# A nanobody interface on a KTSC domain protein from Sutterellaceae

The target surface considered here, on a KTSC domain-containing protein from Sutterellaceae, takes in several β-strands, a central helix, a helix near the C-terminus and their adjoining loops. The binder is a 123-residue nanobody. All structures are computed, and every effect on binding is a judgement from a model's assessment of the interface, not a measurement.

Target sequence: MQRRPIRRGGILSAGYDPERRQLDIEFDTHRIMRYEDVGQEVADRFLTSAAPASYFADEIDGEYPAHEVNSKEARSASPAPRKKGVPEELKRLFGDA

Starting nanobody: QVQLVETGGGLVQAGGSLRLSCAASGSTSSIHAMGWFRQAPGKEREFVATIKLKGGRTYYADSVKGRFTISRDNGKNMVYLQMHSLKPEDTAIYYCAAWRFWFSLRFNEPDYWGQGTQVTVSS

Here is the predicted structure of the unmutated complex.
Amino acid sequence: MQRRPIRRGGILSAGYDPERRQLDIEFDTHRIMRYEDVGQEVADRFLTSAAPASYFADEIDGEYPAHEVNSKEARSASPAPRKKGVPEELKRLFGDA
Amino acid sequence: QVQLVETGGGLVQAGGSLRLSCAASGSTSSIHAMGWFRQAPGKEREFVATIKLKGGRTYYADSVKGRFTISRDNGKNMVYLQMHSLKPEDTAIYYCAAWRFWFSLRFNEPDYWGQGTQVTVSS
Repeated sequence: MQRRPIRRGGILSAGYDPERRQLDIEFDTHRIMRYEDVGQEVADRFLTSAAPASYFADEIDGEYPAHEVNSKEARSASPAPRKKGVPEELKRLFGDA
Repeated sequence: QVQLVETGGGLVQAGGSLRLSCAASGSTSSIHAMGWFRQAPGKEREFVATIKLKGGRTYYADSVKGRFTISRDNGKNMVYLQMHSLKPEDTAIYYCAAWRFWFSLRFNEPDYWGQGTQVTVSS
């Protein structure tokens, strides 16, 4: 995913992939953390916040499954492991199963 | 620049209680969690407890759960560790720690450390 600069409060950049529901945040330590299952509304509020470091600390940090990624993984490195099978999974559960 | 100063350490008998305090000063607006680690002689430093300053969410190591309580004051720059039912195994130097971000707990990477206060629990 593409990250855009923030450069405030210890955050260097962040980006959101709505299809995978992933929020990537690069910190001033140069660590990149990928937050899973992040909804569009939360991601939009973070990315448009006047105080993104405080919003992150209050609403995201410790509230979503997260793991460290390297800069290669953070660039849309592998779509295959991040499946969007949920819509098809839902179809199997609801109608034709 | 954040400075952390611990107080309240000392000698206590097994089964006793002790309360540690940590005062944060300096650029404290960047801190969003505070907590405690401890290190016994010859052992690795281990996590004890943490509190998220907004909302008061807490997390404890299994070894202290139910005996220790972490809390903060209304002024938001003081954190306390209330210790009950102390055991000789709780003997250690207790370090206050502060994080800009909660996730750093996963990597034992507090942004700031205190100098430590000795807690000694005698039989």

Residues are numbered sequentially along each chain, without an antibody numbering scheme. Substitutions always refer to the binder, and each variant is built on and compared with the running best. This is initially the starting nanobody, which the model cannot place reliably on the target, so its residues have no assignable contacts.

## The binder's CDR1 and CDR3 loops

The first variant, p.His32Tyr/p.Arg100Leu/p.Phe101Glu, enlarges a ring in CDR1 and exchanges a positive charge and an aromatic ring in CDR3 for a leucine and an acid. The modelled interface deteriorates. The pose remains uncertain, and no single substitution can be blamed.

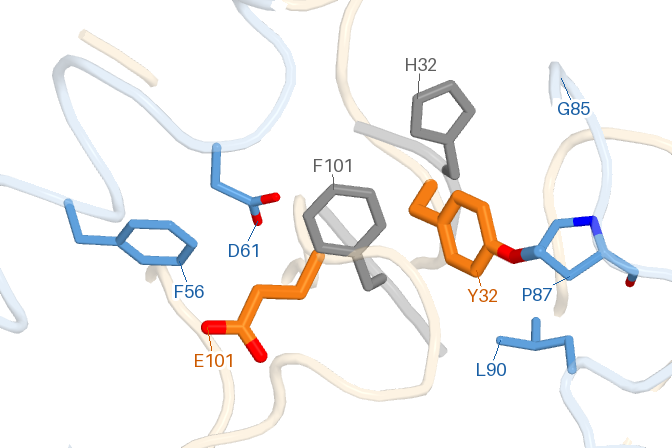
p.Phe101Glu and p.His32Tyr near target Phe56, Asp61 and Leu90, with old side chains gray, new ones orange and target residues blue. Dashes in these pictures mark polar contacts in a single prediction; the text goes by what most predictions agree on, which may be fewer bonds.

In p.Phe103Ser, a CDR3 ring gives way to a small hydroxyl group. The predicted effect is negative. In this background serine does not settle the pose, and no contacts explain the decline.

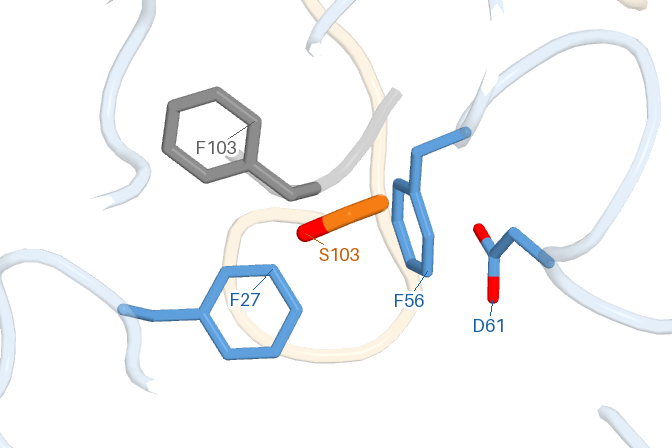
p.Phe103Ser with target Phe27, Phe56 and Asp61.

The combination p.Trp102Arg/p.Phe103Thr/p.Arg106Phe moves a positive charge earlier in CDR3 and aromatic bulk later. The modelled interaction gets weaker, again without a dependable placement from which to infer a cause.

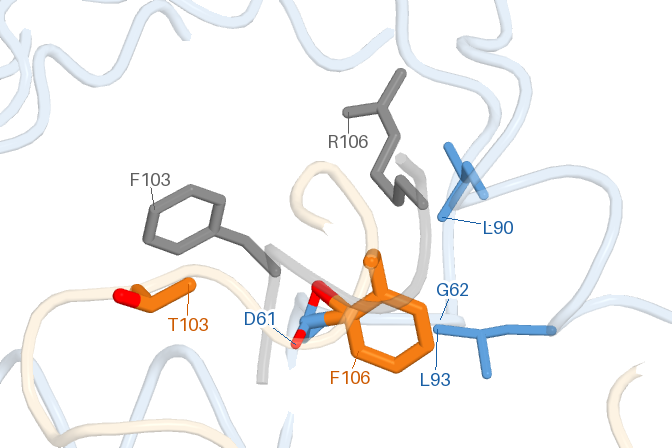
p.Arg106Phe and p.Phe103Thr with target Asp61, Gly62, Leu90 and Leu93.

With p.Lys54Glu/p.Phe103His/p.Phe107Ser, a CDR2 charge is reversed and two CDR3 phenylalanines become polar. This is predicted to destabilize the complex. Lost hydrophobic surface may contribute, although the pose is too uncertain to tell.

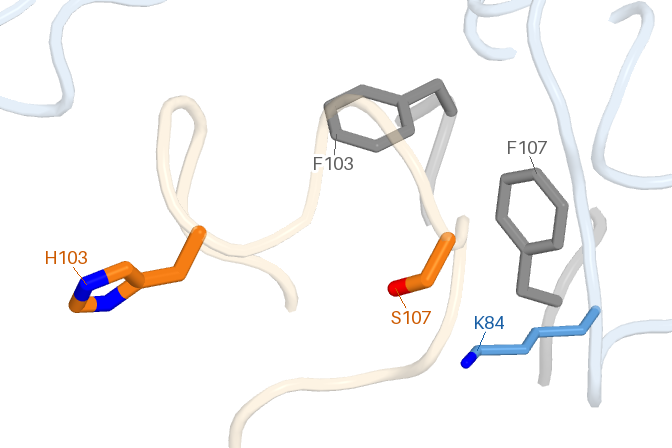
p.Phe103His and p.Phe107Ser with target Lys84.

The variant p.Phe101Leu/p.Phe103Gly/p.Glu109Leu removes two rings and an acid from CDR3. Its predicted effect is negative. Glycine may loosen the loop, but there is no reliable structure to support that idea.

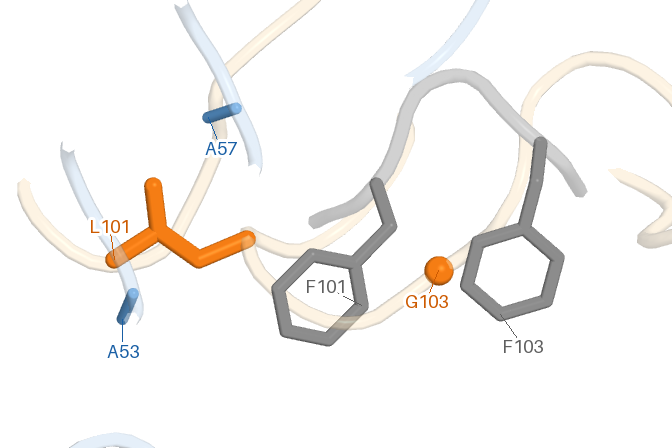
p.Phe101Leu and p.Phe103Gly with target Ala53 and Ala57.

On its own, p.Phe101Thr replaces a CDR3 ring with a short, branched, polar side chain. The modelled interface is essentially unchanged, and the substitution is not kept. With neither design clearly positioned, this says little about what the site prefers.

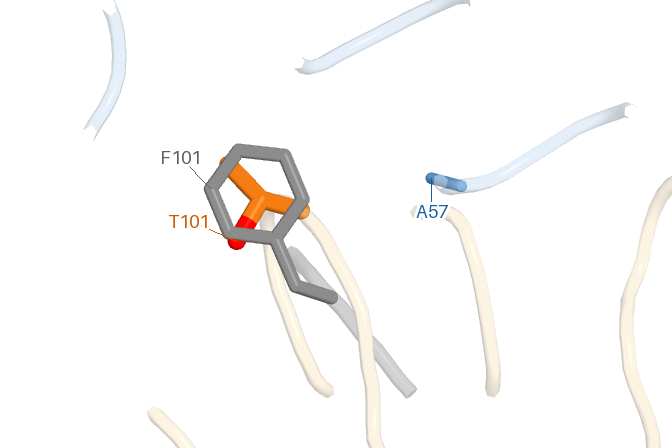
p.Phe101Thr with target Ala57.

The substitution p.His32Glu puts a negative charge into CDR1. The modelled interaction gets weaker, and the still unresolved pose offers no explanation.

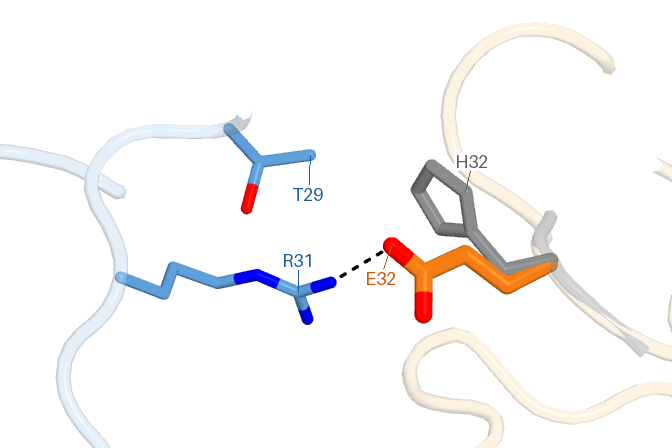
p.His32Glu with target Thr29 and Arg31.

## The target's C-terminal helix and neighbouring strands

In p.Arg106Leu, a long, charged CDR3 side chain with no assignable partner becomes compact and hydrophobic. The modelled interface improves, and this variant becomes the running best. The nanobody now has a defined pose, with Leu106 against Leu90 and Phe94 of the target's C-terminal helix. Leucine probably suits this nonpolar patch because it can be buried without the cost of stripping water from a charge.

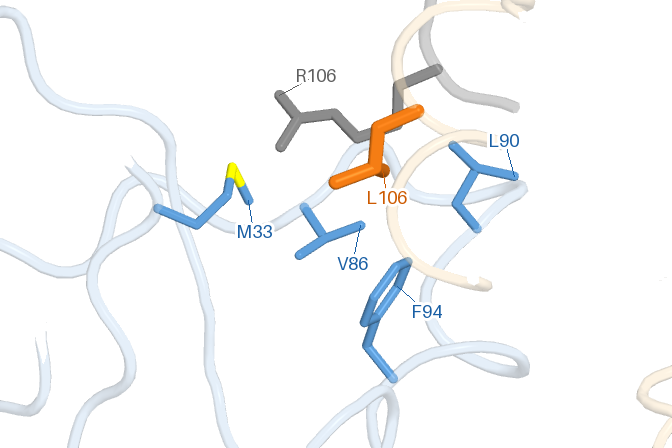
p.Arg106Leu with target Met33, Val86, Leu90 and Phe94.

The variant p.Arg100His/p.Trp102Asn/p.Leu106Tyr alters that leucine and two other CDR3 residues. Arg100 forms a salt bridge with target Asp28, while Trp102 rests on target Leu93 and Phe94 and makes a backbone hydrogen bond to target Asp61. The predicted effect is strongly negative, and the pose is no longer trustworthy. Losing the ion pair, shrinking the ring at 102 or adding bulk at 106 could each contribute.

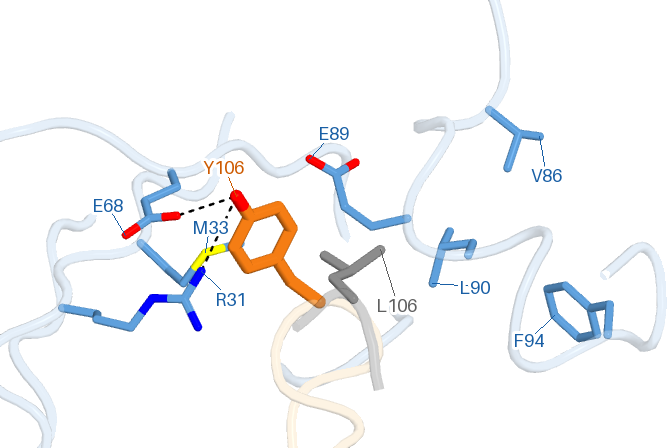
p.Leu106Tyr with target Met33, Val86, Leu90 and Phe94.

The combination p.Arg57Ser/p.Arg100Pro/p.Phe103Asn also removes the partner of target Asp28. In CDR2, Arg57 hydrogen-bonds to the backbone of target Gly62 and touches Leu93. The binder's Phe103 sits among target Phe27, Met33, Phe56, Asp61 and Phe94, with a backbone hydrogen bond to Asp61. The modelled interface deteriorates sharply, leaving no clear placement. The lost arginines or a proline constraining CDR3 may be responsible, and the asparagine cannot be judged separately.

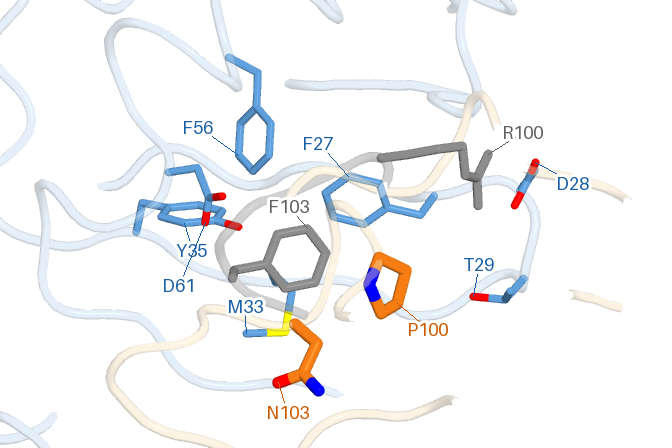
p.Phe103Asn and p.Arg100Pro with target Phe27, Asp28, Tyr35 and Asp61.

In p.Phe103Arg/p.Phe107Leu, the same enclosed ring is replaced along with Phe107, which lies across Arg31, Met33 and Glu68 on the target's strands. The modelled interaction gets much weaker, and the model cannot position the binder. Arginine may be too long for the site at 103, and leucine may cover the strands less well than a flat ring.

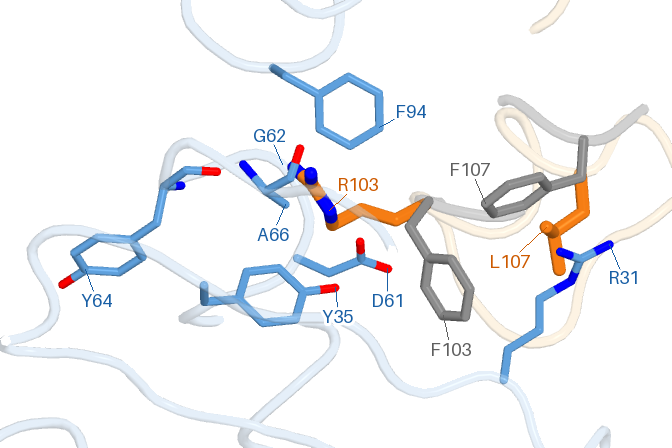
p.Phe103Arg and p.Phe107Leu, laid onto the earlier design's pose, with target Arg31, Tyr35, Asp61 and Phe94.

## Around target Asp61 and the central helix

The pair p.Trp102Phe/p.Phe103Ser shrinks both CDR3 residues whose backbones bond to target Asp61 and whose side chains meet Phe94. It is predicted to stabilize the complex, and both substitutions enter the running best. Phe102 keeps the tryptophan's contacts and adds target Gly62. Ser103 retains the backbone bond and the contact with Phe94, and gains hydrogen bonds to target Tyr35 and Asp61. Elsewhere, the binder's Phe101 reaches target Gly10 and Ile11, and its Lys54 switches salt-bridge partner from target Asp58 to Glu59.

The site at 103 thus appears to offer polar partners that a phenyl ring cannot use. Serine was unfavourable in the starting nanobody, however, so any benefit probably depends on Leu106, Phe102 or both.

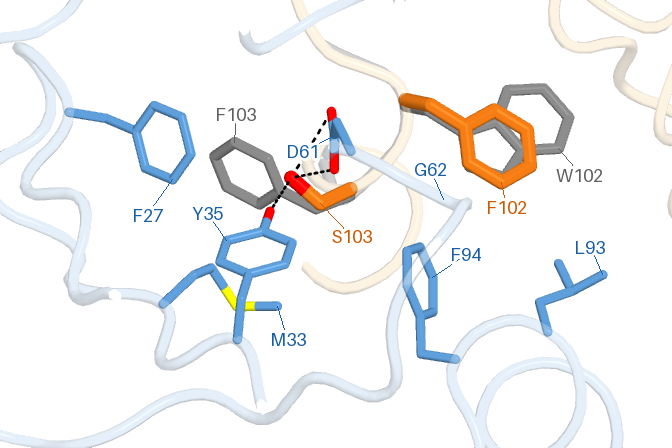
p.Phe103Ser and p.Trp102Phe with target Tyr35, Asp61, Leu93 and Phe94.

The variant p.His32Lys/p.Tyr59Pro changes His32 in CDR1, which touches Ala57 of the target's central helix, and Tyr59 in CDR2, which leans on target Leu90 and Leu93. The modelled interface deteriorates markedly, and the pose becomes uncertain. A flexible, charged lysine may fit poorly against alanine, but its effect is not separated from that of the proline.

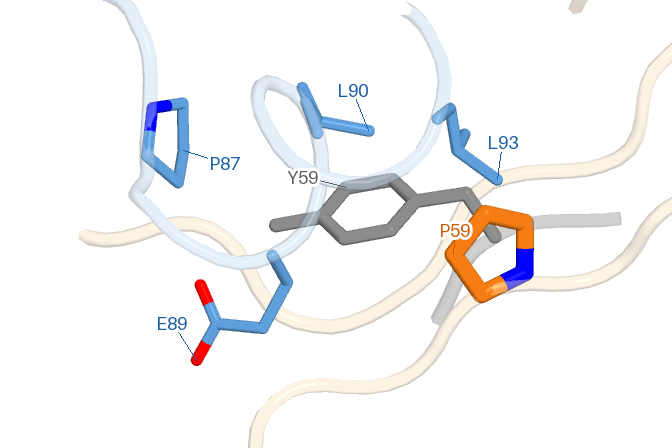
p.Tyr59Pro with target Pro87, Glu89, Leu90 and Leu93.

With p.Leu106Arg/p.Phe107Leu, arginine returns where leucine now contacts target Met33, Leu90 and Phe94, and the ring over target Arg31, Met33 and Glu68 is removed. The predicted effect is heavily negative, with no credible pose remaining. This fits the inference that the patch beside 106 disfavours charge, though the change at 107 may add to the loss.

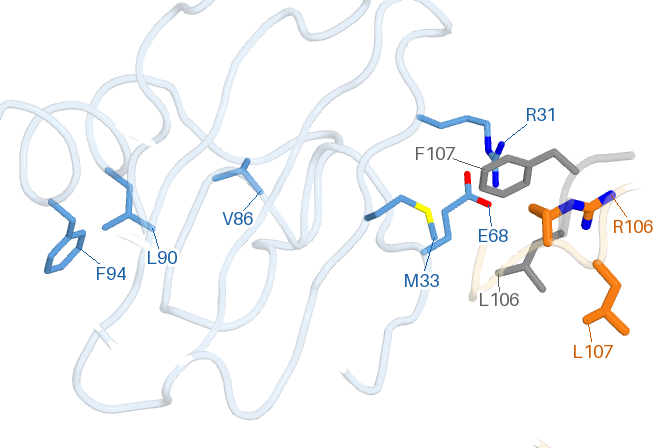
p.Leu106Arg and p.Phe107Leu with target Arg31, Met33, Glu68, Leu90 and Phe94.

The combination p.Tyr59Pro/p.Trp99Leu/p.Ser103Asn replaces the tyrosine on target Leu90 and Leu93, a CDR3 tryptophan with no persistent target contact, and the serine bonded to target Tyr35 and Asp61. The modelled interaction gets much stronger, and all three substitutions pass into the running best. Pro59 lies against target Glu89, Leu90 and Leu93, while Leu99 likewise makes no lasting contact. Asn103 keeps the hydrogen bond to Tyr35 and the backbone bond to Asp61, loses serine's additional bond to Asp61, and packs against Met33, Asp61 and Phe94. The binder's Lys54 returns to target Asp58, and its Phe101 trades target Ile11 and Ala57 for Ala53.

Asparagine may fill the site better than serine while remaining polar, and proline may stiffen the end of CDR2, but neither can be credited alone. Both appeared earlier in unfavourable variants, which suggests that the accompanying substitutions or the background mattered there.

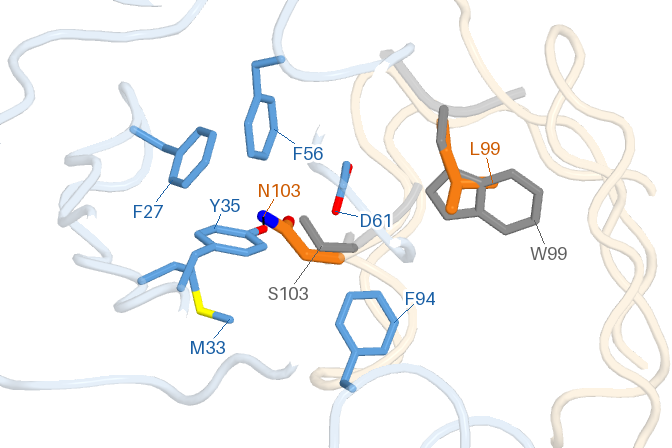
p.Ser103Asn and p.Trp99Leu with target Met33, Tyr35, Asp61 and Phe94.

## The flanks of CDR3 and the CDR1 contact

In p.Phe102Met/p.Leu105Lys/p.Phe107Met, three hydrophobic CDR3 residues change. Phe102 lies on target Asp61, Leu93 and Phe94, Leu105 on Leu90, and Phe107 on Arg31, Met33 and Glu68. The variant is predicted to destabilize the complex severely, and its placement is unreliable. Flexible methionines may be poor stand-ins for rigid rings, and lysine brings charge to a nonpolar helix face.

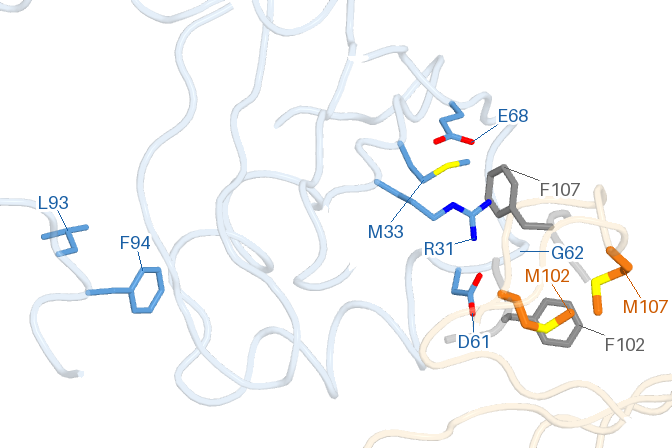
p.Phe102Met and p.Phe107Met with target Arg31, Met33, Asp61, Leu93 and Phe94.

The variant p.Phe102Trp/p.Leu106Phe/p.Glu109Ile enlarges two CDR3 residues that both touch target Phe94, and removes the binder's salt bridge from Glu109 to target Arg31. The modelled interface deteriorates greatly and loses its defined pose. Tryptophan was accommodated at 102 earlier, so crowding beside a new ring at 106, or the missing ion pair, is a likelier explanation than tryptophan alone.

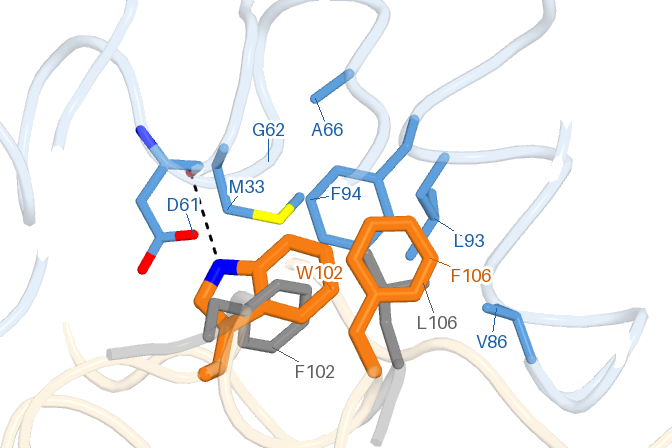
p.Phe102Trp and p.Leu106Phe with target Met33, Asp61, Leu93 and Phe94.

The single substitution p.His32Leu puts an aliphatic side chain in place of the CDR1 ring that touches target Ala57. The predicted effect is strongly negative, and the binder can no longer be placed with confidence. So modest a contact does not explain the loss. Histidine may help to shape the binder's own loops, which would fit the decline of every variant that replaces it.

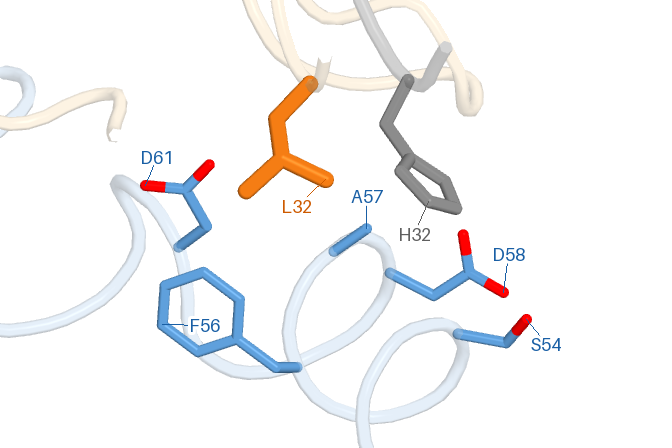
p.His32Leu with target Ser54, Phe56, Ala57, Asp58 and Asp61.

## What the target asks of a binder

The best design overall is p.Tyr59Pro/p.Trp99Leu/p.Trp102Phe/p.Phe103Asn/p.Arg106Leu relative to the start. Its predicted interface is far better than that of the starting nanobody and is modelled with confidence.

Final nanobody: QVQLVETGGGLVQAGGSLRLSCAASGSTSSIHAMGWFRQAPGKEREFVATIKLKGGRTPYADSVKGRFTISRDNGKNMVYLQMHSLKPEDTAIYYCAALRFFNSLLFNEPDYWGQGTQVTVSS

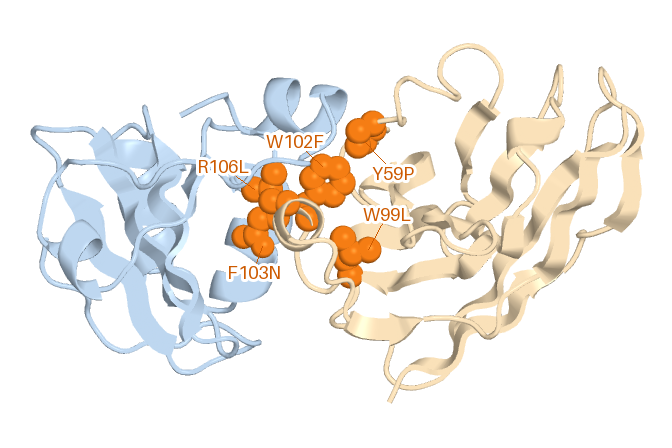
The whole final complex, with the target pale blue, the binder pale orange and side chains that differ from the start as orange spheres.

The predictions favor a hydrophobic cover for target Leu90, Leu93 and Phe94, supplied by the binder's Pro59, Phe102, Leu105 and Leu106. Leucine at 106 has the clearest support, since it improves the modelled interface on its own. In this setting, position 103 suits a small polar residue that hydrogen-bonds to target Tyr35 while its backbone engages Asp61. Rings flank this core, with the binder's Phe107 on the target's strands and its Phe101 against target Gly10, Phe27, Ala53 and Phe56.

Complementary charges surround these contacts in the model, although none is tested alone. The binder's Arg100 pairs with target Asp28 and its Glu109 with target Arg31. In CDR2, Lys52 and Arg57 pair with target Glu63 and Lys54 with target Asp58, while framework Asp62 and Lys65 meet target Arg92 and Glu89, respectively.

The predictions argue against replacing the binder's His32 or putting arginine at 106. Less directly, because the evidence comes from combined substitutions, they also disfavor an aromatic ring at 106, a positive charge at 103 or 105, and the loss of Arg100, Phe107 or Glu109.